Designing a minibinder against a ribonuclease P protein

The target is the ribonuclease P protein component from Ferriphaselus: MLSFVHVVPRAAHVLPSKESLDFPGERRLRQRVEFNAVMVGKGLPNKCFVIYQRANEVGVSRLGIVASKRVMPTAVARNLAKRTVREAFRQLFPVECALDVVVRVRRPVRREAVAECRESLTQLFQAVQA

The starting design is a 94-residue minibinder: SEEEKRRIREEYERILEEVQRRYASRLKQAYIRLARRRGDPRADRLLEEAFDLIVRLKEAYSLADDDPDEITRRDIRDLRRLARDIEDLLRRAQ

Here is the predicted structure of the unmutated complex.
Amino acid sequence: MLSFVHVVPRAAHVLPSKESLDFPGERRLRQRVEFNAVMVGKGLPNKCFVIYQRANEVGVSRLGIVASKRVMPTAVARNLAKRTVREAFRQLFPVECALDVVVRVRRPVRREAVAECRESLTQLFQAVQA
Amino acid sequence: SEEEKRRIREEYERILEEVQRRYASRLKQAYIRLARRRGDPRADRLLEEAFDLIVRLKEAYSLADDDPDEITRRDIRDLRRLARDIEDLLRRAQ
Repeated sequence: MLSFVHVVPRAAHVLPSKESLDFPGERRLRQRVEFNAVMVGKGLPNKCFVIYQRANEVGVSRLGIVASKRVMPTAVARNLAKRTVREAFRQLFPVECALDVVVRVRRPVRREAVAECRESLTQLFQAVQA
Repeated sequence: SEEEKRRIREEYERILEEVQRRYASRLKQAYIRLARRRGDPRADRLLEEAFDLIVRLKEAYSLADDDPDEITRRDIRDLRRLARDIEDLLRRAQ
């Protein structure tokens, strides 16, 4: 993992299980109180997202995603946005980083814009770790 | 027109300041009280509603701070509805 400032090396897994290819529950914020504790202040916005962060005592980075029906009325749109954010976080955010991260989606993630949205998330994830 | 956009933005910002002044602390305190009772089904339902109201407030601040020229009269109506929904939650969470 050499693409981030302050990157912490991840343990190498030669043949990850099917479960390690998914987004594991230990890497998710689950309860609304956890989301609210992270969502302090204005966050850092760009065109499509707002990112919030807070140090944690768990020792691994965790992700929460806010994808409201007001921004994305259909479940298909909300699920695409969540998948896009989860994949970017899984691939780009270091695991052994004691940060809770909440991404709030500001605009619908359209299927043809997934690559652009991933690039937008990359910039925010780098800014948060700086 | 630019004058109409300015009037809409100023009205929105005025209402948002009033919502902040009247409700922000009360909503935060209600949220803390509900969070202490997690596990109780009624408290959990109210906690979900309170969280959504907090998200709606953050969406309103983002609009005012980041996209003030995109504010519409519908946004003003939605903000007034948010104020009523916060008051309704605060009454039910007492």

The site on the target combines nonpolar side chains (Val33, Phe35, Met39 and Val66) with positively charged arginines (Arg32, Arg70, Arg104, Arg106 and Arg107). The binder lays its second helix across this surface, while its first helix meets the target around Val33 and Asn36.

All structures and binding effects here are model predictions, and experiments might show otherwise. Each round mutates the current lead, meaning the best design so far, and is judged against it.

1. The binder takes isoleucine in place of Ala35, glutamine in place of Glu48 and aspartate in place of Lys58. The predicted effect is strongly negative. In the starting design, Glu48 forms a salt bridge with target Arg32, Lys58 hydrogen-bonds to the backbone of target Met39 and Gly41, and Ala35 grazes target Val33. Losing those polar contacts may matter, but the model cannot place the variant reliably, and no single mutation can be blamed.

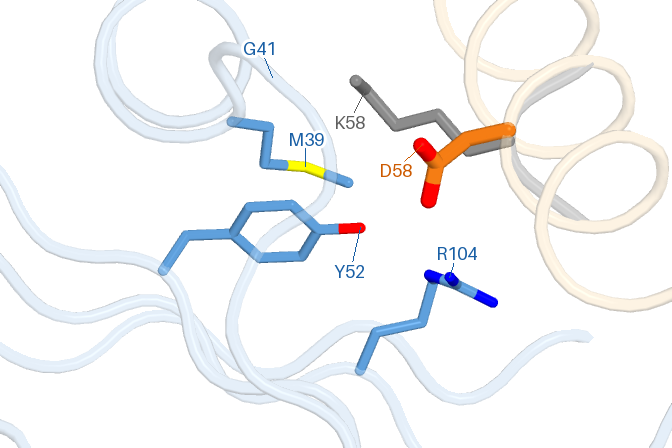
Aspartate in place of Lys58, overlaid on the earlier pose near target Met39, Gly41, Tyr52 and Arg104, with the old side chain gray, the new one orange and target residues blue. These views use one predicted model apiece and draw its polar contacts as dashes; the text goes by what most predictions agree on, which may be fewer bonds.

2. Leucine in place of Phe51, in the second helix, is expected to hurt greatly. The phenylalanine ring rests against target Arg32, Phe35 and Met39, and without it no dependable pose emerges. Leucine is also hydrophobic, so the ring's size and flat shape probably matter.

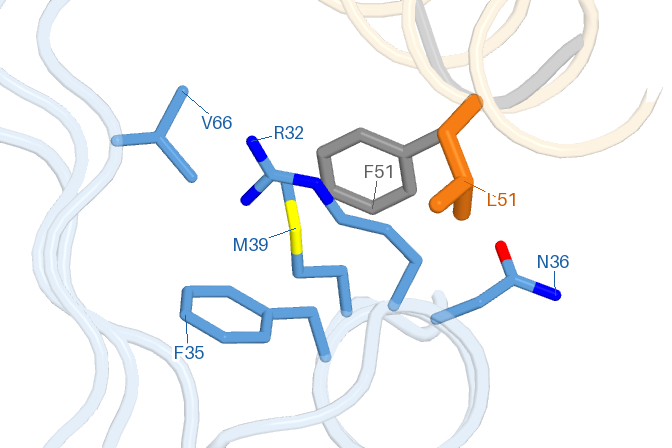
Leucine in place of Phe51, overlaid on the earlier pose beside target Arg32, Phe35, Met39 and Val66.

3. With alanine in place of Arg38 and tyrosine in place of Phe51, the design is far less likely to bind, by the model. Alanine cannot reproduce the hydrogen bond from the binder's loop to target Gln31, and tyrosine brings a hydroxyl toward a largely nonpolar patch. Either could contribute, but the variant's placement is too uncertain to tell.

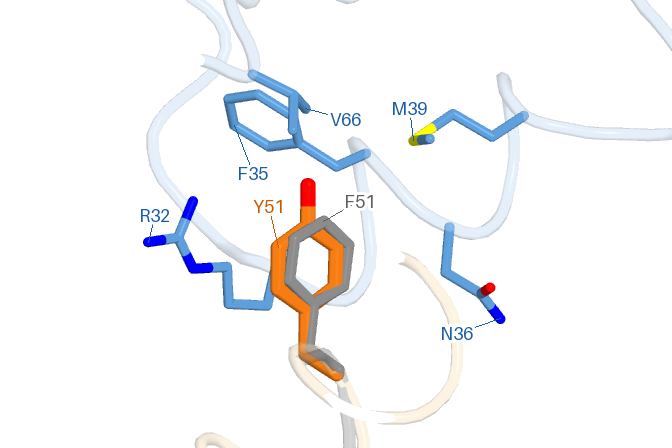
Tyrosine in place of Phe51, overlaid on the earlier pose beside target Arg32, Phe35, Met39 and Val66.

4. Isoleucine in place of Phe51 comes with aspartate in place of Ser62, and the pair is expected to hurt badly. Ser62 donates or accepts a hydrogen bond at target Arg104, but there is no trustworthy pose to show what aspartate does there. Round 2 makes the missing ring a plausible cause.

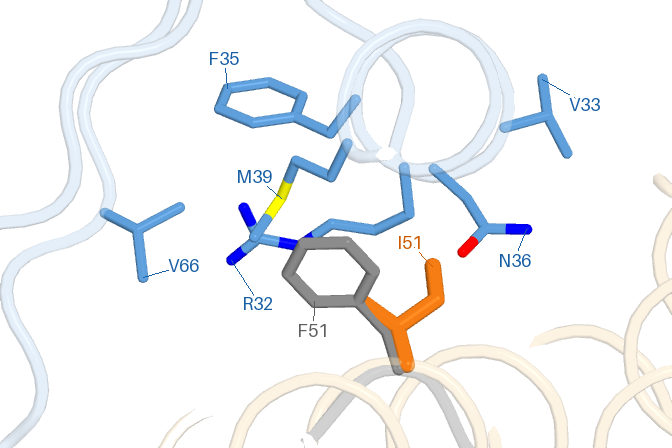
Isoleucine in place of Phe51, overlaid on the earlier pose beside target Arg32, Phe35, Met39 and Val66.

5. In the first helix, isoleucine in place of Tyr31 has a large negative predicted effect. Tyrosine lies against target Val33 and Asn36 and hydrogen-bonds to the backbone of target Arg32 and Val33. The variant finds no clear docking position, perhaps because a shorter, branched side chain cannot cover that surface.

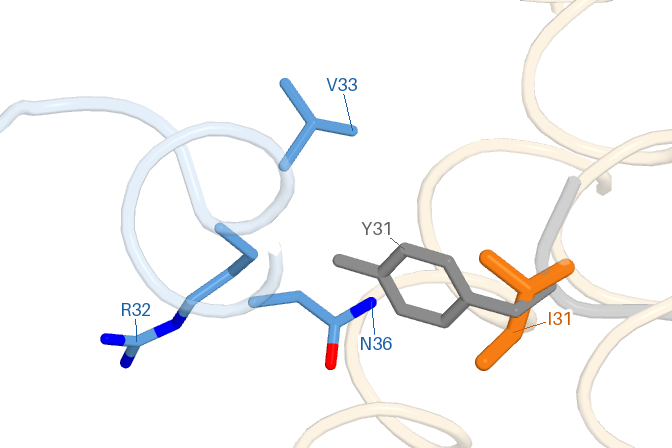
Isoleucine in place of Tyr31, overlaid on the earlier pose near target Arg32, Val33 and Asn36.

6. Tyrosine in place of Arg38 and glutamate in place of Lys58 make binding much less likely, by the model. The pose is uncertain, and the starting design remains the current lead. As in round 1, an acid at position 58 cannot donate lysine's hydrogen bonds to the target backbone, though losing Arg38's bond to target Gln31 may also count.

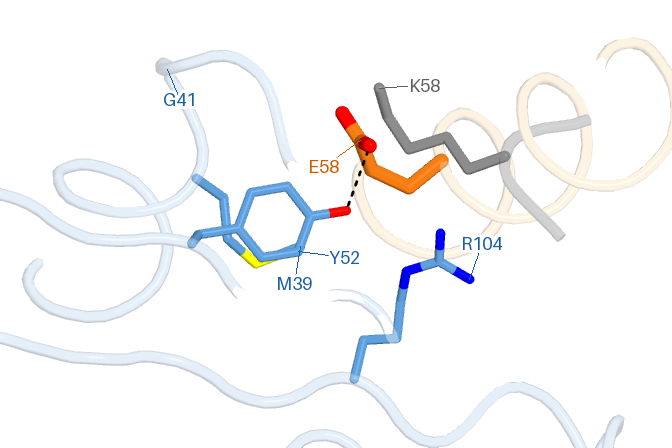
Glutamate in place of Lys58, with target Met39, Gly41, Tyr52 and Arg104.

7. Aspartate in place of Ile32, together with aspartate in place of Ser62, is expected to help. Binder position 32 has no persistent target contact before or after. Where serine hydrogen-bonds to target Arg104, Asp62 forms salt bridges with both Arg104 and Arg106. This plausibly outweighs the bridges lost from binder Asp65 to target Lys42 and from binder Asp67 to target Arg106, although neither mutation is tested alone. Both are carried forward.

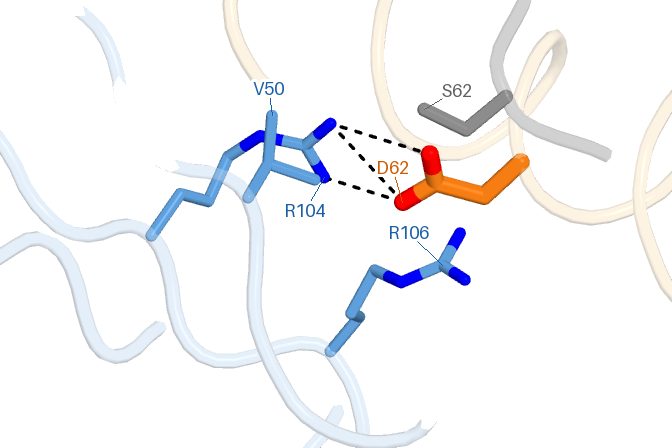
Aspartate in place of Ser62, with target Val50, Arg104 and Arg106.

8. Arginine in place of Gln20 leaves predicted binding about the same. Neither side chain engages the target from this part of the first helix. Binder Lys58 loses a contact with target Tyr52 at no evident cost, and the mutation is not kept.

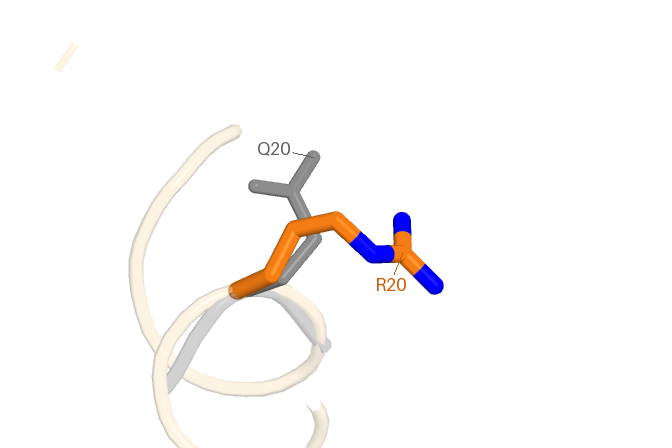
Arginine in place of Gln20, with the old binder overlaid on the new pose and no target residue near enough to draw.

9. The second helix receives isoleucine in place of Asp52 and proline in place of Glu59. The predicted effect is sharply negative. Both acids pair with target Arg70, and Glu59 also hydrogen-bonds to target Ser68. The variant cannot be placed with confidence; it lacks both charges, and proline may also distort the helix.

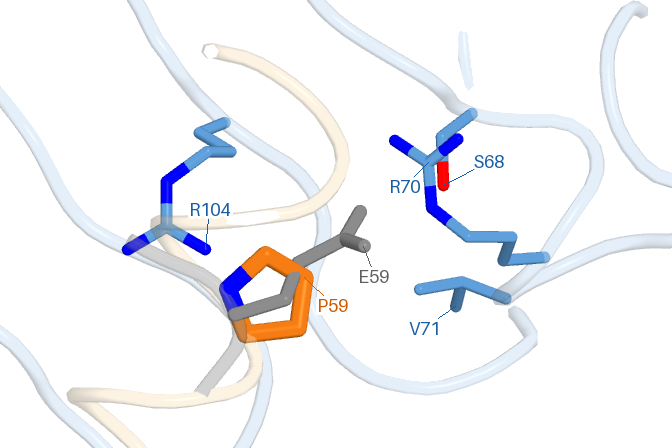
Proline in place of Glu59, overlaid on the earlier pose near target Ser68, Arg70, Val71 and Arg104.

10. Phenylalanine in place of Tyr31 makes the design far more likely to bind, by the model. The ring still sits against target Arg32, Val33 and Asn36, while the hydrogen bonds to the target backbone disappear. Read alongside round 5, this suggests that the ring is the useful part, and that the hydroxyl's bonds may not repay the cost of taking it out of water. This variant becomes the current lead.

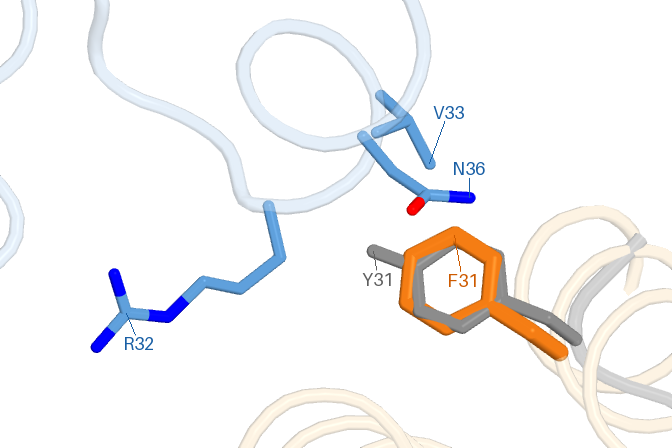
Phenylalanine in place of Tyr31, with target Arg32, Val33 and Asn36.

11. Threonine in place of Ile54 and leucine in place of Lys58 are expected to hurt. Threonine loses isoleucine's light touch on target Asn36. Leucine leans on target Arg104, giving up lysine's contact with target Met39 and its backbone hydrogen bonds, which may be a poor exchange.

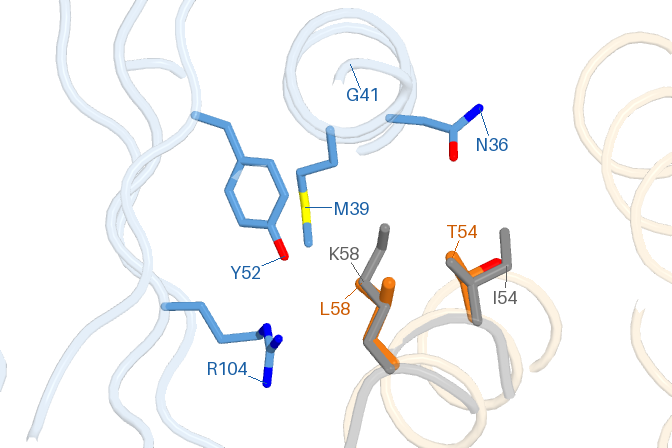
Leucine in place of Lys58 and threonine in place of Ile54, with target Asn36, Met39, Gly41, Tyr52 and Arg104.

12. For serine in place of Ala35 with leucine in place of Ile54, the predicted effect is negative. Serine meets target Val33 more fully than alanine, position 54 still only brushes target Asn36, and binder Leu47 gains contact with target Arg32. These contacts do not explain the decline.

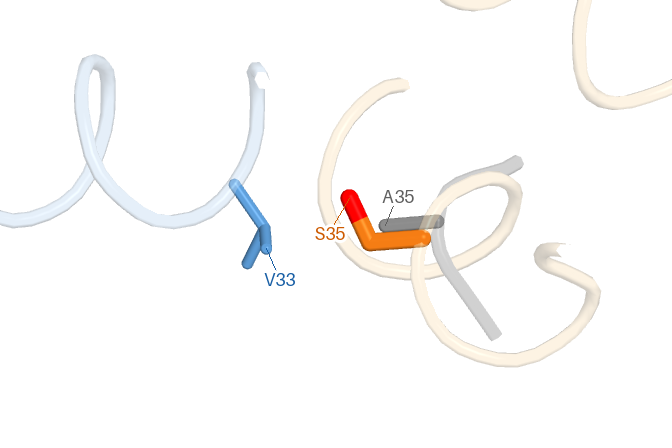
Serine in place of Ala35, with target Val33.

13. Tyrosine in place of Arg38 and tyrosine in place of Glu59 are expected to hurt severely. Arg38 has no lasting target contact in the current lead, whereas Tyr38 touches target Gln31. Tyr59 lies against target Ser68, Val71 and Arg104 and hydrogen-bonds to the backbone of target Val105. However, target Arg70 loses its salt bridges to binder positions 52 and 59, and the like-charged binder Arg81 now sits close to it. The added packing apparently cannot replace charge pairing.

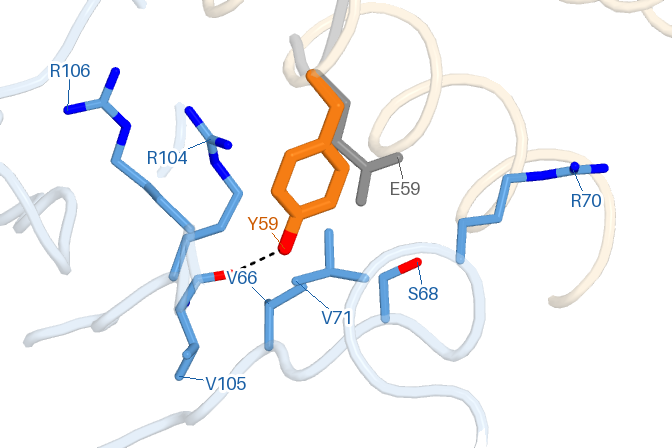
Tyrosine in place of Glu59, with target Ser68, Arg70, Val71, Arg104 and Val105.

14. This round puts glutamine in place of Lys28, lysine in place of Tyr61 and lysine in place of Asp65. The predicted effect is positive. Gln28, in the first helix, gains a hydrogen bond to target Asn36, while positions 61 and 65 have no stable target contact in either design. Binder Lys58 loses its bond to target Gly41. The new hydrogen bond is a possible explanation, but the mutations are not separated, and all three enter the current lead.

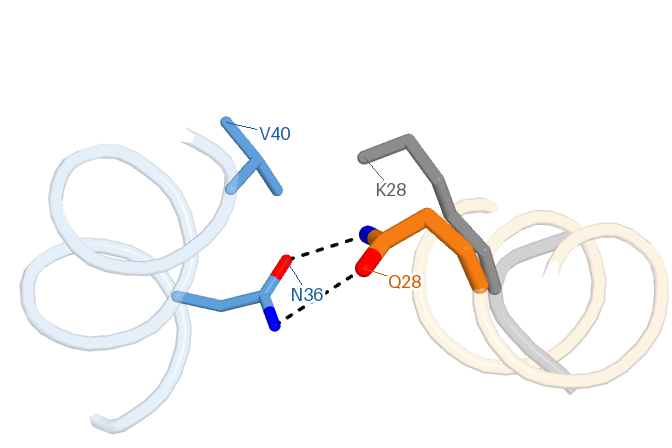
Glutamine in place of Lys28, with target Asn36 and Val40.

15. With alanine in place of Val55 and alanine in place of Asp62, binding is much less likely, by the model. Val55's contact with target Val66 and Asp62's bridges to target Arg104 and Arg106 are gone. The binder adopts a different pose, with Ala55 grazing target Arg111 and Ala62 against target Arg83, suggesting that one or both original residues hold it in position.

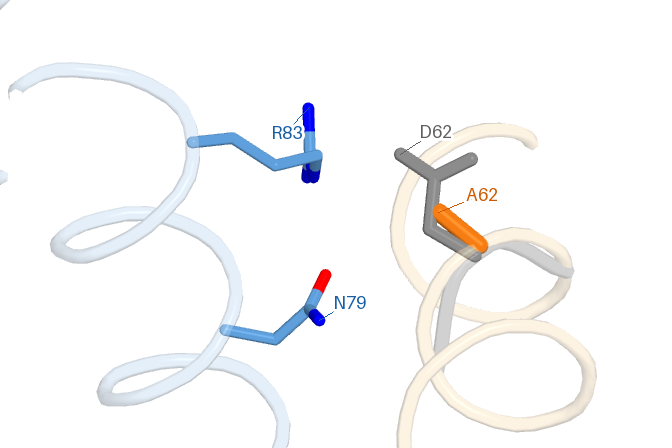
Alanine in place of Asp62, with the old binder overlaid on the new pose near target Asn79 and Arg83.

16. Lysine in place of Phe31 has a strongly negative predicted effect. The ring that covers target Arg32, Val33 and Asn36 is lost, and no reliable pose remains. A flexible, positive side chain is probably ill suited to a spot beside a valine and an arginine.

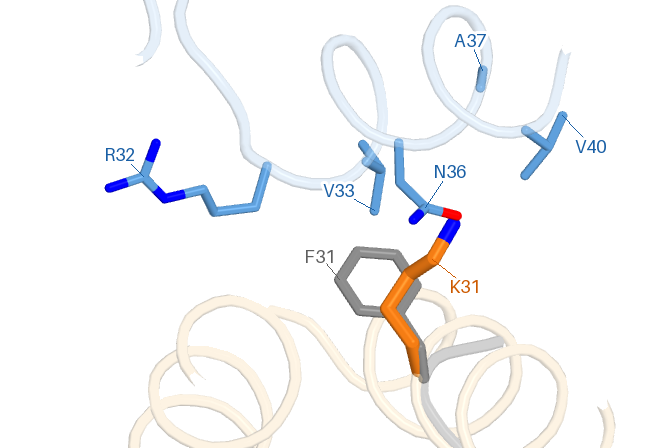
Lysine in place of Phe31, overlaid on the earlier pose near target Arg32, Val33 and Asn36.

17. Glutamate in place of Leu47, combined with glutamine in place of Asp62, is expected to hurt. Glu47 forms a salt bridge with target Arg32, which leucine only skims. Gln62 touches target Val50 and hydrogen-bonds to target Arg104 but lacks aspartate's salt bridges. Binder Asp67 switches from target Arg107 to Arg106, and binder Phe51 trades target Met39 and Val66 for Asn36. The lost charge pairing and shifted ring may outweigh the new bridge.

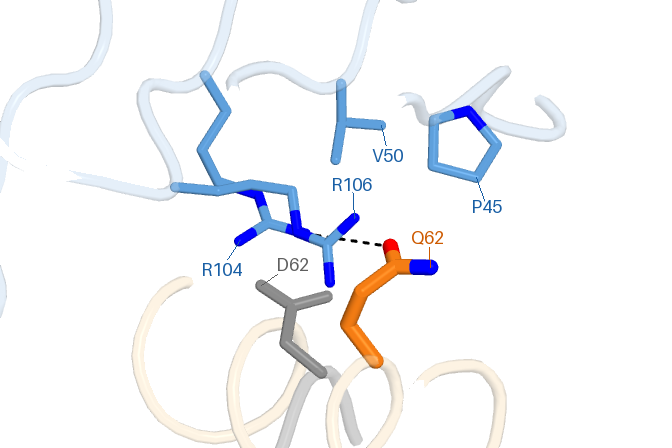
Glutamine in place of Asp62, with target Pro45, Val50, Arg104 and Arg106.

18. The predicted effect of lysine in place of Ala35 is roughly neutral. Lysine makes fuller contact with target Val33, binder Glu59 gains contact with target Val71, and binder Phe51 exchanges target Val66 for Asn36. These shifts seem to bring no net benefit, and the current lead stays.

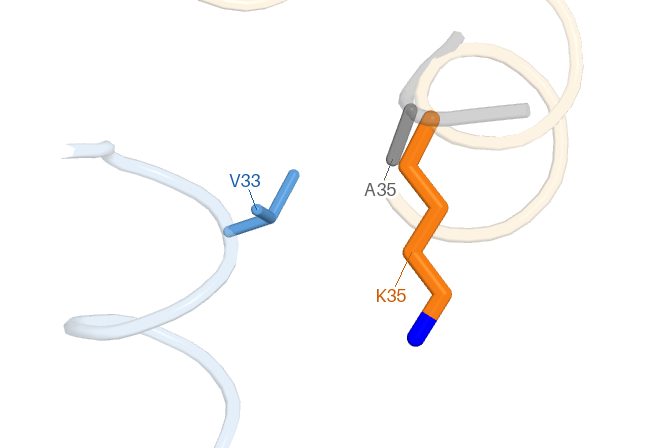
Lysine in place of Ala35, with target Val33.

The best design overall comes from round 14 and carries Gln28, Phe31, Asp32, Lys61, Asp62 and Lys65. By the model, it is far more likely to bind than the starting design, and its interface is predicted with confidence.

Its sequence is: SEEEKRRIREEYERILEEVQRRYASRLQQAFDRLARRRGDPRADRLLEEAFDLIVRLKEAKDLAKDDPDEITRRDIRDLRRLARDIEDLLRRAQ

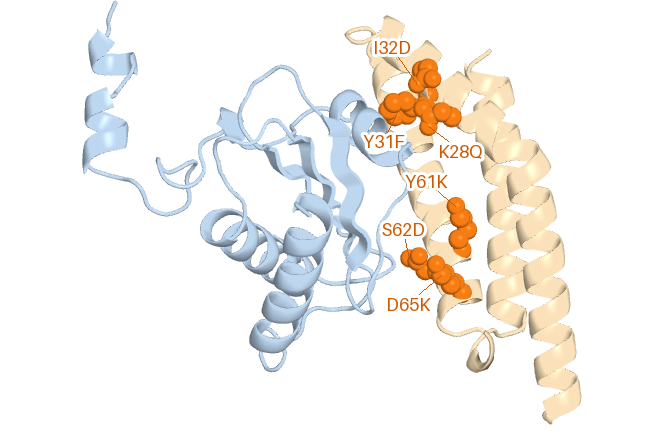
The whole final complex, with the target pale blue, the binder pale orange and the side chains that differ from the start as orange spheres.

For this target, the predictions favor aromatic packing flanked by acids. Phenylalanine is preferred at binder position 31, against target Arg32, Val33 and Asn36, and at position 51, against target Arg32, Phe35, Met39 and Val66, with binder Val55 alongside. Acids at binder positions 48, 52, 59, 62, 66 and 67 pair with the target's arginines, notably Asp52 and Glu59 with Arg70, and Asp62 with Arg104 and Arg106. The favored design also has hydrogen-bonding side chains at positions 58 (lysine) and 28 (glutamine), though support for these and for the acids comes from contacts and combined mutations.

The predictions argue against swapping either phenylalanine for a nonaromatic side chain, or keeping a hydroxyl on the ring at position 31. They also disfavor designs that put an acid or leucine at position 58, or remove the acids facing target Arg70, Arg104 and Arg106, even when new contacts appear in exchange.